Engineer: The target is a metalloregulator ArsR/SmtB family transcription factor, possibly a single domain of it, and the binder is a nanobody.

Target sequence: MENVKILKALAHPTRLHILSLLKSPAQSFTACNNLDKDAVGICVQEMTIVLNISQSTTSQHLSILHDAGLLTSTKIGKYTYFKRNETIIQQFADFVSKEI

Starting nanobody: QVQLQESGGGLVQAGGSLRLSCAASGRPISDFVMGWFRKAPGKEREFVAAIEPSGDTTYYADSVKGRFAFSRDNAKNTVYLQMNSLKPEDTAVYYCVAIDESGATPDNYKAKMYWGQGTQVTVSS

Folding the sequences together gives this model.
Amino acid sequence: MENVKILKALAHPTRLHILSLLKSPAQSFTACNNLDKDAVGICVQEMTIVLNISQSTTSQHLSILHDAGLLTSTKIGKYTYFKRNETIIQQFADFVSKEI
Amino acid sequence: QVQLQESGGGLVQAGGSLRLSCAASGRPISDFVMGWFRKAPGKEREFVAAIEPSGDTTYYADSVKGRFAFSRDNAKNTVYLQMNSLKPEDTAVYYCVAIDESGATPDNYKAKMYWGQGTQVTVSS
């Protein structure tokens, strides 16, 4: 069941922090220029700056969240951008409320 | 620095086709990754397609893959989005975008987007 994979993905303080930052991308990510962050999402490099950890560790956290379905990704040019998958997040919230 | 003007939108029945054009001025489109995004009512803008400056590589959102074809004509400074097998869920304002990644490196993110005004596509059932 996908819900166990989601629980495992959420069981890390950095990954919870990533999801929180992505709720308000324009407020959380001010270092990178000239992108509509709500339309496009946040790339690994931008997230790395805010988290202040290695880029490889950032990429691994984003990959774990993406593989669980909590993020969607889009490749445009040289970069991959991540956004919250609000449908999956809401479905998981409903599961927790009703079944646990 | 670059201005983009979309055209070719309109009303079409489900299953139909439209071809969007985006003419650029100020700078050559060969400087940019060119792209299309769309915004449906009550939804955020979403990625549709992108094409590399060389024209050799195109990327598509899963929802349009196999139905849409993106091409560039550097000589006319224009890009085209051929939209086939249109569905009501394709109804949106479609925006052309030019993405300048000059100076970008794996370690140093740089991207600047220039947006067009948008063209309405309406697909009736």

Every structure and every binding outcome discussed here is the output of a structure prediction model, not a laboratory measurement.

The first candidate makes two changes in CDR3, I99F and N108F, counting residues sequentially along each chain. What were the old residues doing?

Analyst: In the starting design, which is the first parent, the binder's Ile99 only grazes the target's Ile76. The binder's Asn108 contributes a backbone hydrogen bond to the target's Tyr79. With both changes made, the candidate ranks better than the parent, so I99F and N108F are carried forward. Phe99 now packs against Leu35 and Ile76, while Phe108 makes only slight contact with Tyr79. The likely reason is the larger hydrophobic surface at 99, but the two changes came together and this candidate can't divide the credit.

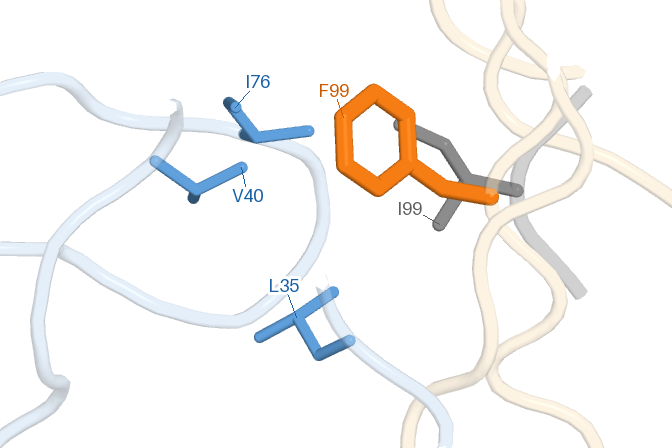
Close-up of I99F, with the old side chain in gray, the new one in orange and the target's Leu35, Val40 and Ile76 in blue. Only one of the repeated predictions is pictured each time, with dashes for its possible hydrogen bonds; a bond that most other predictions lack is treated as absent in the text.

Engineer: On that new parent, the next candidate pairs E101Y with A111D, both in CDR3. What is at stake there?

Analyst: Glu101 packs along the target's Gly77, Lys78 and Tyr79, and its side chain hydrogen-bonds to the backbone of Lys78. Ala111 sits lightly against Cys32, Asn34, Leu35 and Tyr81. The candidate is predicted to bind far worse, and the parent stays. The model can't place this binder with confidence, so no new contacts can be read. One plausible cause is the loss of Glu101's hydrogen bond, another the burden of a charged Asp111 near Leu35. The pair doesn't separate them.

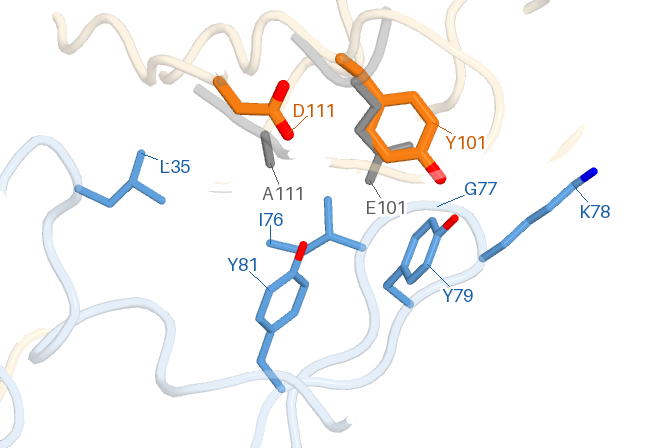
Close-up of E101Y and A111D, with the target's Leu35, Ile76, Gly77, Lys78, Tyr79 and Tyr81.

Engineer: Now a single change in CDR2, Y59R. Does a positive charge make sense there?

Analyst: The parent's Tyr59 both packs on and hydrogen-bonds to the target's Lys75, so on charge alone arginine looks awkward. Even so, the predicted effect is positive, and Y59R joins the parent. Arg59 still packs along Lys75 despite the like charges. The contacts don't explain the gain: a hydrogen bond has gone and a potential repulsion has appeared.

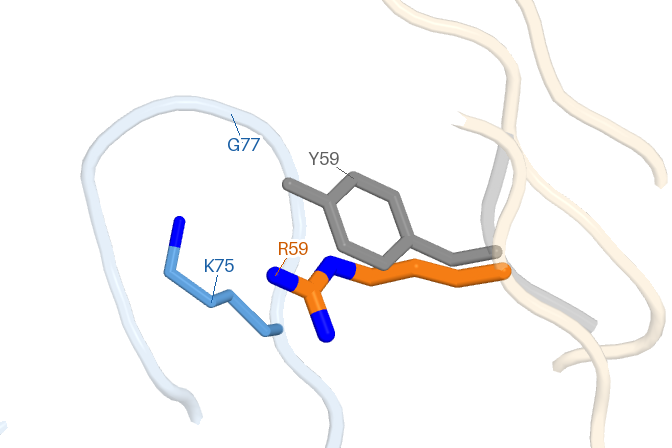
Close-up of Y59R, with the target's Lys75 and Gly77.

Engineer: P53S is also in CDR2. Does Pro53 touch the target?

Analyst: Not in any steady way, and neither does Ser53. The candidate ranks level with the parent, which is kept. The model does show the binder's Tyr109 losing its packing on Leu35, Cys43 and Tyr81, with no matching drop in rank. Position 53 probably lies too far from the target for its side chain to matter much.

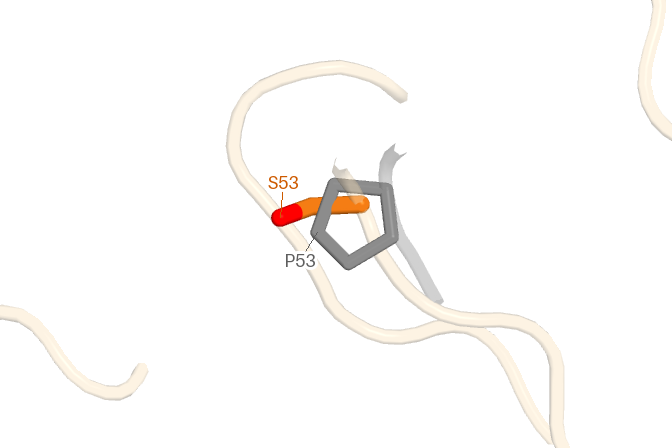
Close-up of P53S; no target residue is close enough to be drawn.

Engineer: Back to CDR3, with A111G alone. What does removing that small side chain do?

Analyst: In the current parent, Ala111 packs on the target's Leu35. Predicted binding is essentially unchanged by the glycine, and the parent stands. Gly111 keeps only light contact with Cys32, Asn34 and Leu35, while the binder's Phe99 picks up packing on Val40. A methyl group is little to lose, and the new Phe99 contact may compensate.

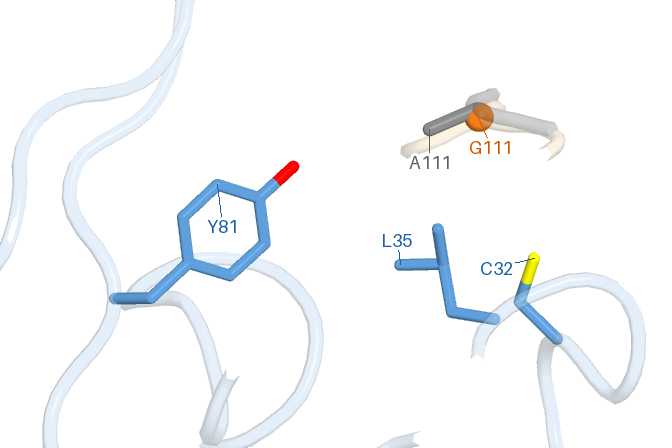
Close-up of A111G, with the target's Cys32, Leu35 and Tyr81.

Engineer: F99G tests one of the residues brought in by the first candidate. What does Phe99 hold now?

Analyst: It packs on three of the target's hydrophobic residues: Leu35, Ile76 and Tyr81. Replacing it with glycine is predicted to diminish binding severely, so Phe99 stays in the parent. The model no longer finds a confident placement for the binder. The natural inference is that a large hydrophobic side chain here helps anchor the loop, and glycine offers nothing in its place.

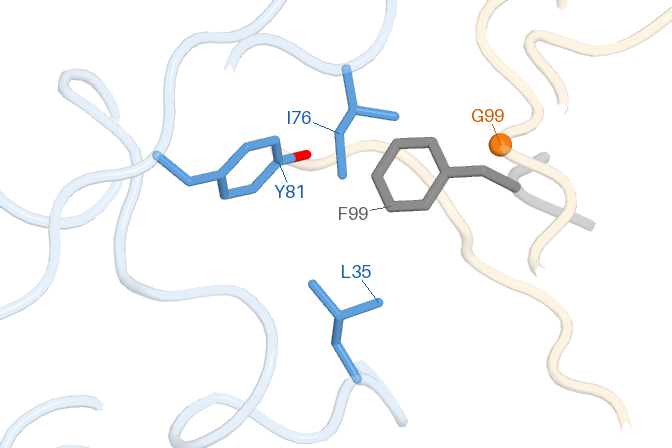
Close-up of F99G, with the target's Leu35, Ile76 and Tyr81.

Engineer: The following candidate combines V33L in CDR1 with E52M in CDR2. Are these contact positions?

Analyst: Only marginally. Val33 brushes the target's Ile76 and Gly77, and Glu52 brushes Gly77. Yet the pair ranks far worse, and neither change is kept. Again the binder has no trustworthy placement, so there are no new contacts to compare. The slight contacts of the old residues don't account for so large a drop, and nothing here shows which change is responsible.

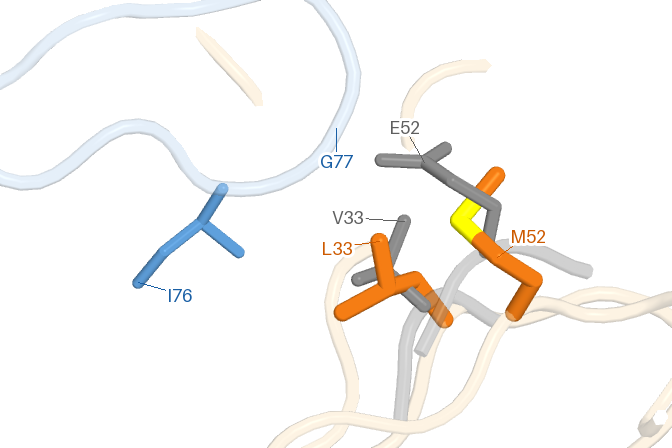
Close-up of V33L and E52M, with the target's Ile76 and Gly77.

Engineer: Next come R59G in CDR2 and M113T in CDR3. What does the parent have at those two places?

Analyst: Arg59 packs on the target's Lys75. Met113 packs on Leu35 and Val40, and its backbone pairs with the backbone of Asn34 through a hydrogen bond. The candidate is predicted to bind more weakly, and the parent remains. Gly59 has no steady contact with the target, and Thr113 keeps only the packing on Leu35. Phe99 gains Val40 and Val33 gains Gly77, but Tyr109 loses Leu35. Less side chain at both positions fits the result, though the share of each is unknown.

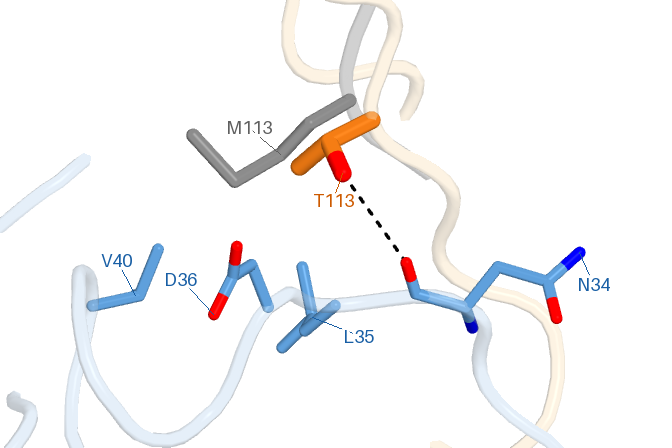
Close-up of M113T, with the target's Asn34, Leu35, Asp36 and Val40.

Engineer: K110F puts an aromatic residue in CDR3. What does Lys110 do beforehand?

Analyst: Very little: it lightly touches the target's Tyr79. The candidate comes out about even with the parent, so Lys110 stays. Phe110 does find packing on Cys32, and Phe99 and Met113 gain Val40 and Asp36 respectively. Against that, Tyr109 gives up Leu35 and Tyr81. The likely reading is a trade, with new contacts offsetting lost ones.

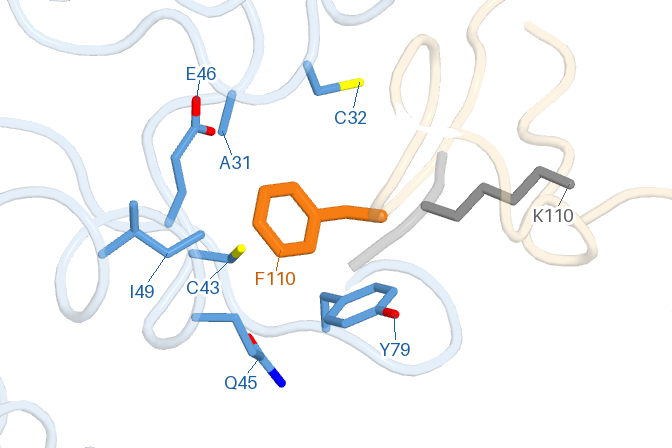
Close-up of K110F, with the target's Ala31, Cys32, Cys43, Gln45, Glu46, Ile49 and Tyr79.

Engineer: And K110R, which keeps the positive charge at that same position?

Analyst: From the same light touch on Tyr79, this change also leaves the ranking about where it was, and the parent is unchanged. The new contacts look richer than that. Arg110 forms a salt bridge with the target's Glu46, packs on Glu46 and Tyr81, and hydrogen-bonds to the backbone of Gly41. But Tyr109 loses Leu35, Cys43 and Tyr79, gaining only Ile49. That rearrangement may cancel the benefit.

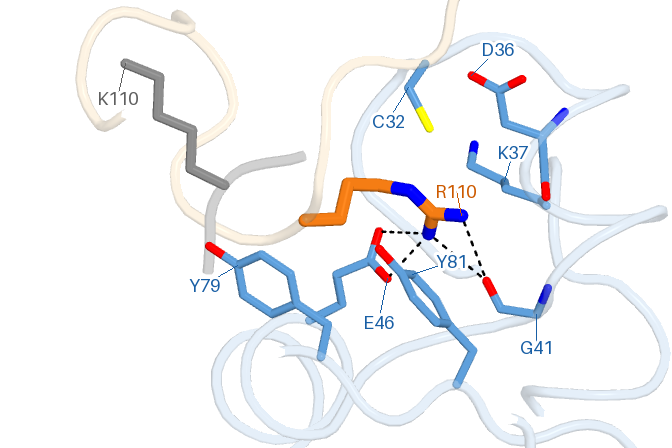
Close-up of K110R, the old binder laid onto the new pose, with the target's Cys32, Asp36, Lys37, Gly41, Glu46, Tyr79 and Tyr81.

Engineer: R59I returns to CDR2 on its own. Would a hydrophobic side chain do better beside Lys75?

Analyst: Arg59 packs on Lys75 with its like charge close by, and isoleucine would remove that charge. The predicted effect is negative, and Arg59 is retained. Ile59 hardly reaches Lys75. Elsewhere, the binder's Arg45 loses its salt bridge with the target's Asp36, and Phe37 loses Ala39. A shorter side chain that gives up the Lys75 packing is a reasonable explanation, perhaps together with the lost salt bridge.

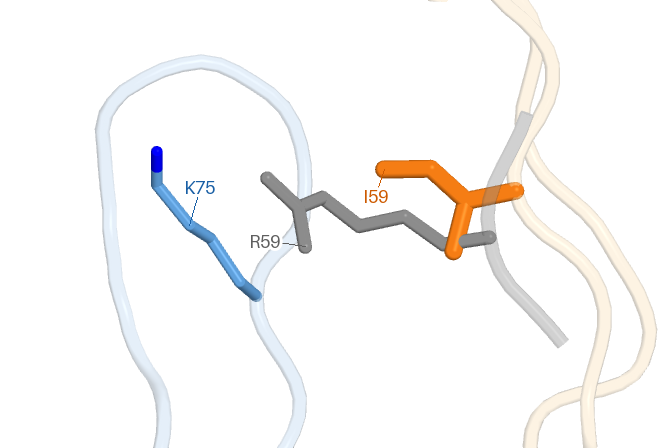
Close-up of R59I, with the target's Lys75.

Engineer: M113A looks at position 113 without any other change. Is the methionine side chain needed?

Analyst: It packs on the target's Leu35 and Val40, alongside the backbone pairing with Asn34. Trimmed to alanine, the candidate holds its rank, neither clearly up nor down, and the parent stays. Ala113 keeps the backbone hydrogen bond but loses the side-chain packing. Phe99 gains Val40, which may make up part of the difference. This hints that R59G did more of the harm in the earlier pair, though threonine isn't alanine.

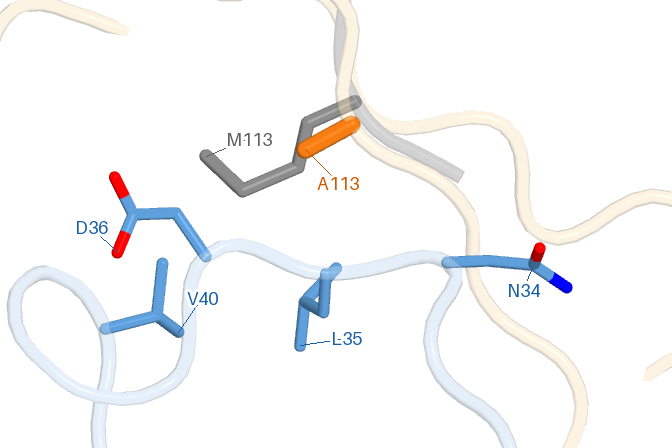
Close-up of M113A, with the target's Asn34, Leu35, Asp36 and Val40.

Engineer: F108S does the same for the other residue from the first candidate. What does Phe108 contribute?

Analyst: In this parent, a backbone hydrogen bond to Tyr79. With serine the ranking barely moves, and Phe108 is kept. Ser108 has no steady contact with the target, while Phe99 again gains Val40. So the phenylalanine side chain appears to matter little in this parent, which suggests that I99F supplied most of the first candidate's gain.

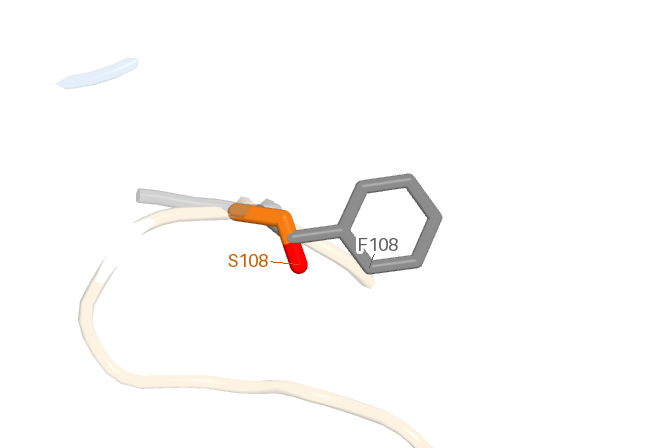
Close-up of F108S; no target residue is close enough to be drawn.

Engineer: A111L goes the opposite way from the glycine. What might the extra bulk meet?

Analyst: Ala111 packs on Leu35 alone. With leucine, the candidate is predicted to bind far better than the parent, and A111L is carried forward. Leu111 packs on both Leu35 and Tyr79. Phe99 adds Val40, and Phe108 now packs on Gln45 and Glu46, although Tyr109 loses Leu35 and Cys43 and Phe37 loses Ala39. A larger hydrophobic side chain facing hydrophobic neighbors is the likely source of the gain.

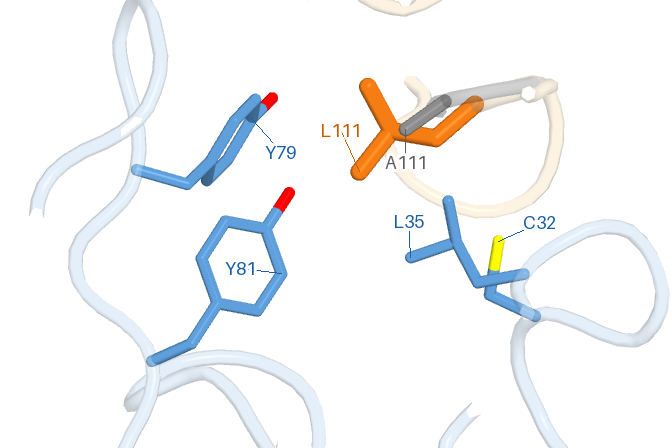
Close-up of A111L, with the target's Cys32, Leu35, Tyr79 and Tyr81.

Engineer: On this parent, L111I comes with K112I. How do the two old residues sit?

Analyst: Leu111 packs on Leu35 and Tyr79, and Lys112 packs on the target's Asn34. The pair ranks worse, so both old residues remain. Ile111 and Ile112 keep the same packing partners, but Phe108 loses Ile49. That loss may contribute; the contacts at the changed positions themselves explain nothing.

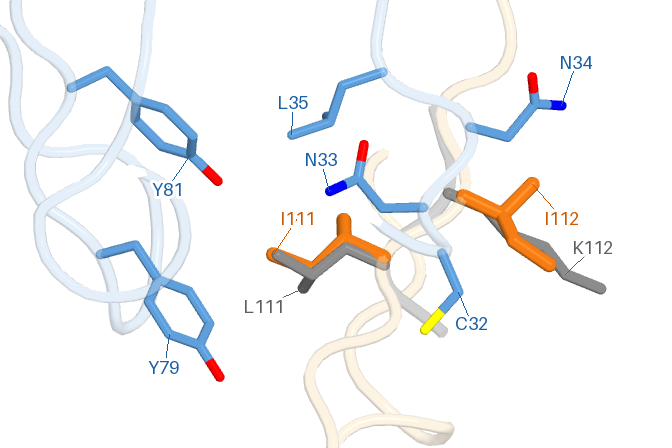
Close-up of L111I and K112I, with the target's Cys32, Asn33, Asn34, Leu35, Tyr79 and Tyr81.

Engineer: And K112I by itself, with Leu111 left in place?

Analyst: Lys112 again starts out packed on Asn34. This single change, too, is predicted to diminish binding, and the parent keeps its lysine. Ile112 still packs on Asn34, and Phe37 and Ala104 even gain Ala39 and Tyr79. The contacts therefore don't explain the drop; losing a positive charge is one possibility. K112I is unfavorable alone, which leaves the effect of L111I unresolved.

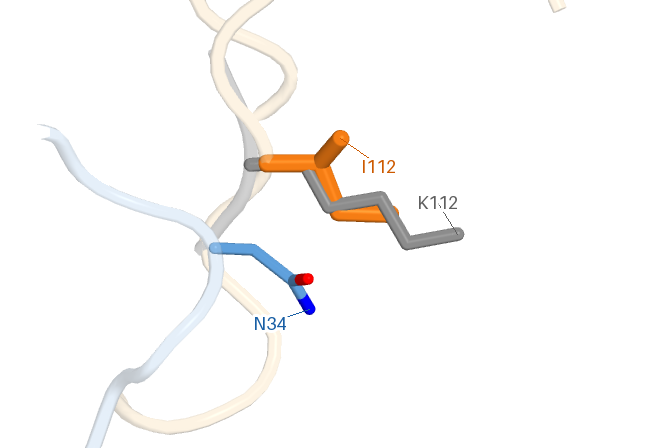
Close-up of K112I, with the target's Asn34.

Engineer: Which design stands as the overall best, then?

Analyst: The parent carrying I99F, N108F, Y59R and A111L, which ranks far better than the starting design.

Final sequence: QVQLQESGGGLVQAGGSLRLSCAASGRPISDFVMGWFRKAPGKEREFVAAIEPSGDTTRYADSVKGRFAFSRDNAKNTVYLQMNSLKPEDTAVYYCVAFDESGATPDFYKLKMYWGQGTQVTVSS

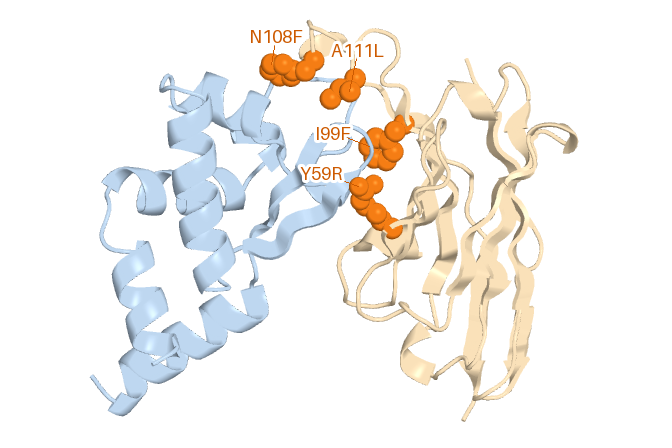
The whole final complex, target in pale blue and binder in pale orange, with the side chains that differ from the start as orange spheres.

Engineer: What does this target want from a binder?

Analyst: The predictions favor large hydrophobic side chains in CDR3 at two positions. Position 99 wants an aromatic residue against Leu35, Val40 and Ile76, and glycine there is heavily penalized. Position 111 wants leucine against Leu35 and Tyr79; alanine and glycine rank well below it, and isoleucine remains unsettled.

Position 59 favors arginine, long enough to pack along Lys75. Isoleucine ranks worse, as does glycine in a paired change, but the advantage over tyrosine is unexplained. Lysine is preferred to isoleucine at 112, also without a clear reason.

Keeping Glu101 is prudent, since its side chain hydrogen-bonds to the backbone of Lys78, although it was changed only alongside A111D. Val33 and Glu52 also merit caution: changing them together was costly. Arg45, in the framework, makes a salt bridge with Asp36 and was never varied.

Positions 53, 110 and 113 tolerate the single changes tried. Position 108 did too, but only before Leu111 arrived; Phe108 has since gained contacts and hasn't been retested. What to avoid, on these predictions, is shrinking position 99 or 59, or judging a change by its new contacts alone: K110R gained a salt bridge and ranked no better.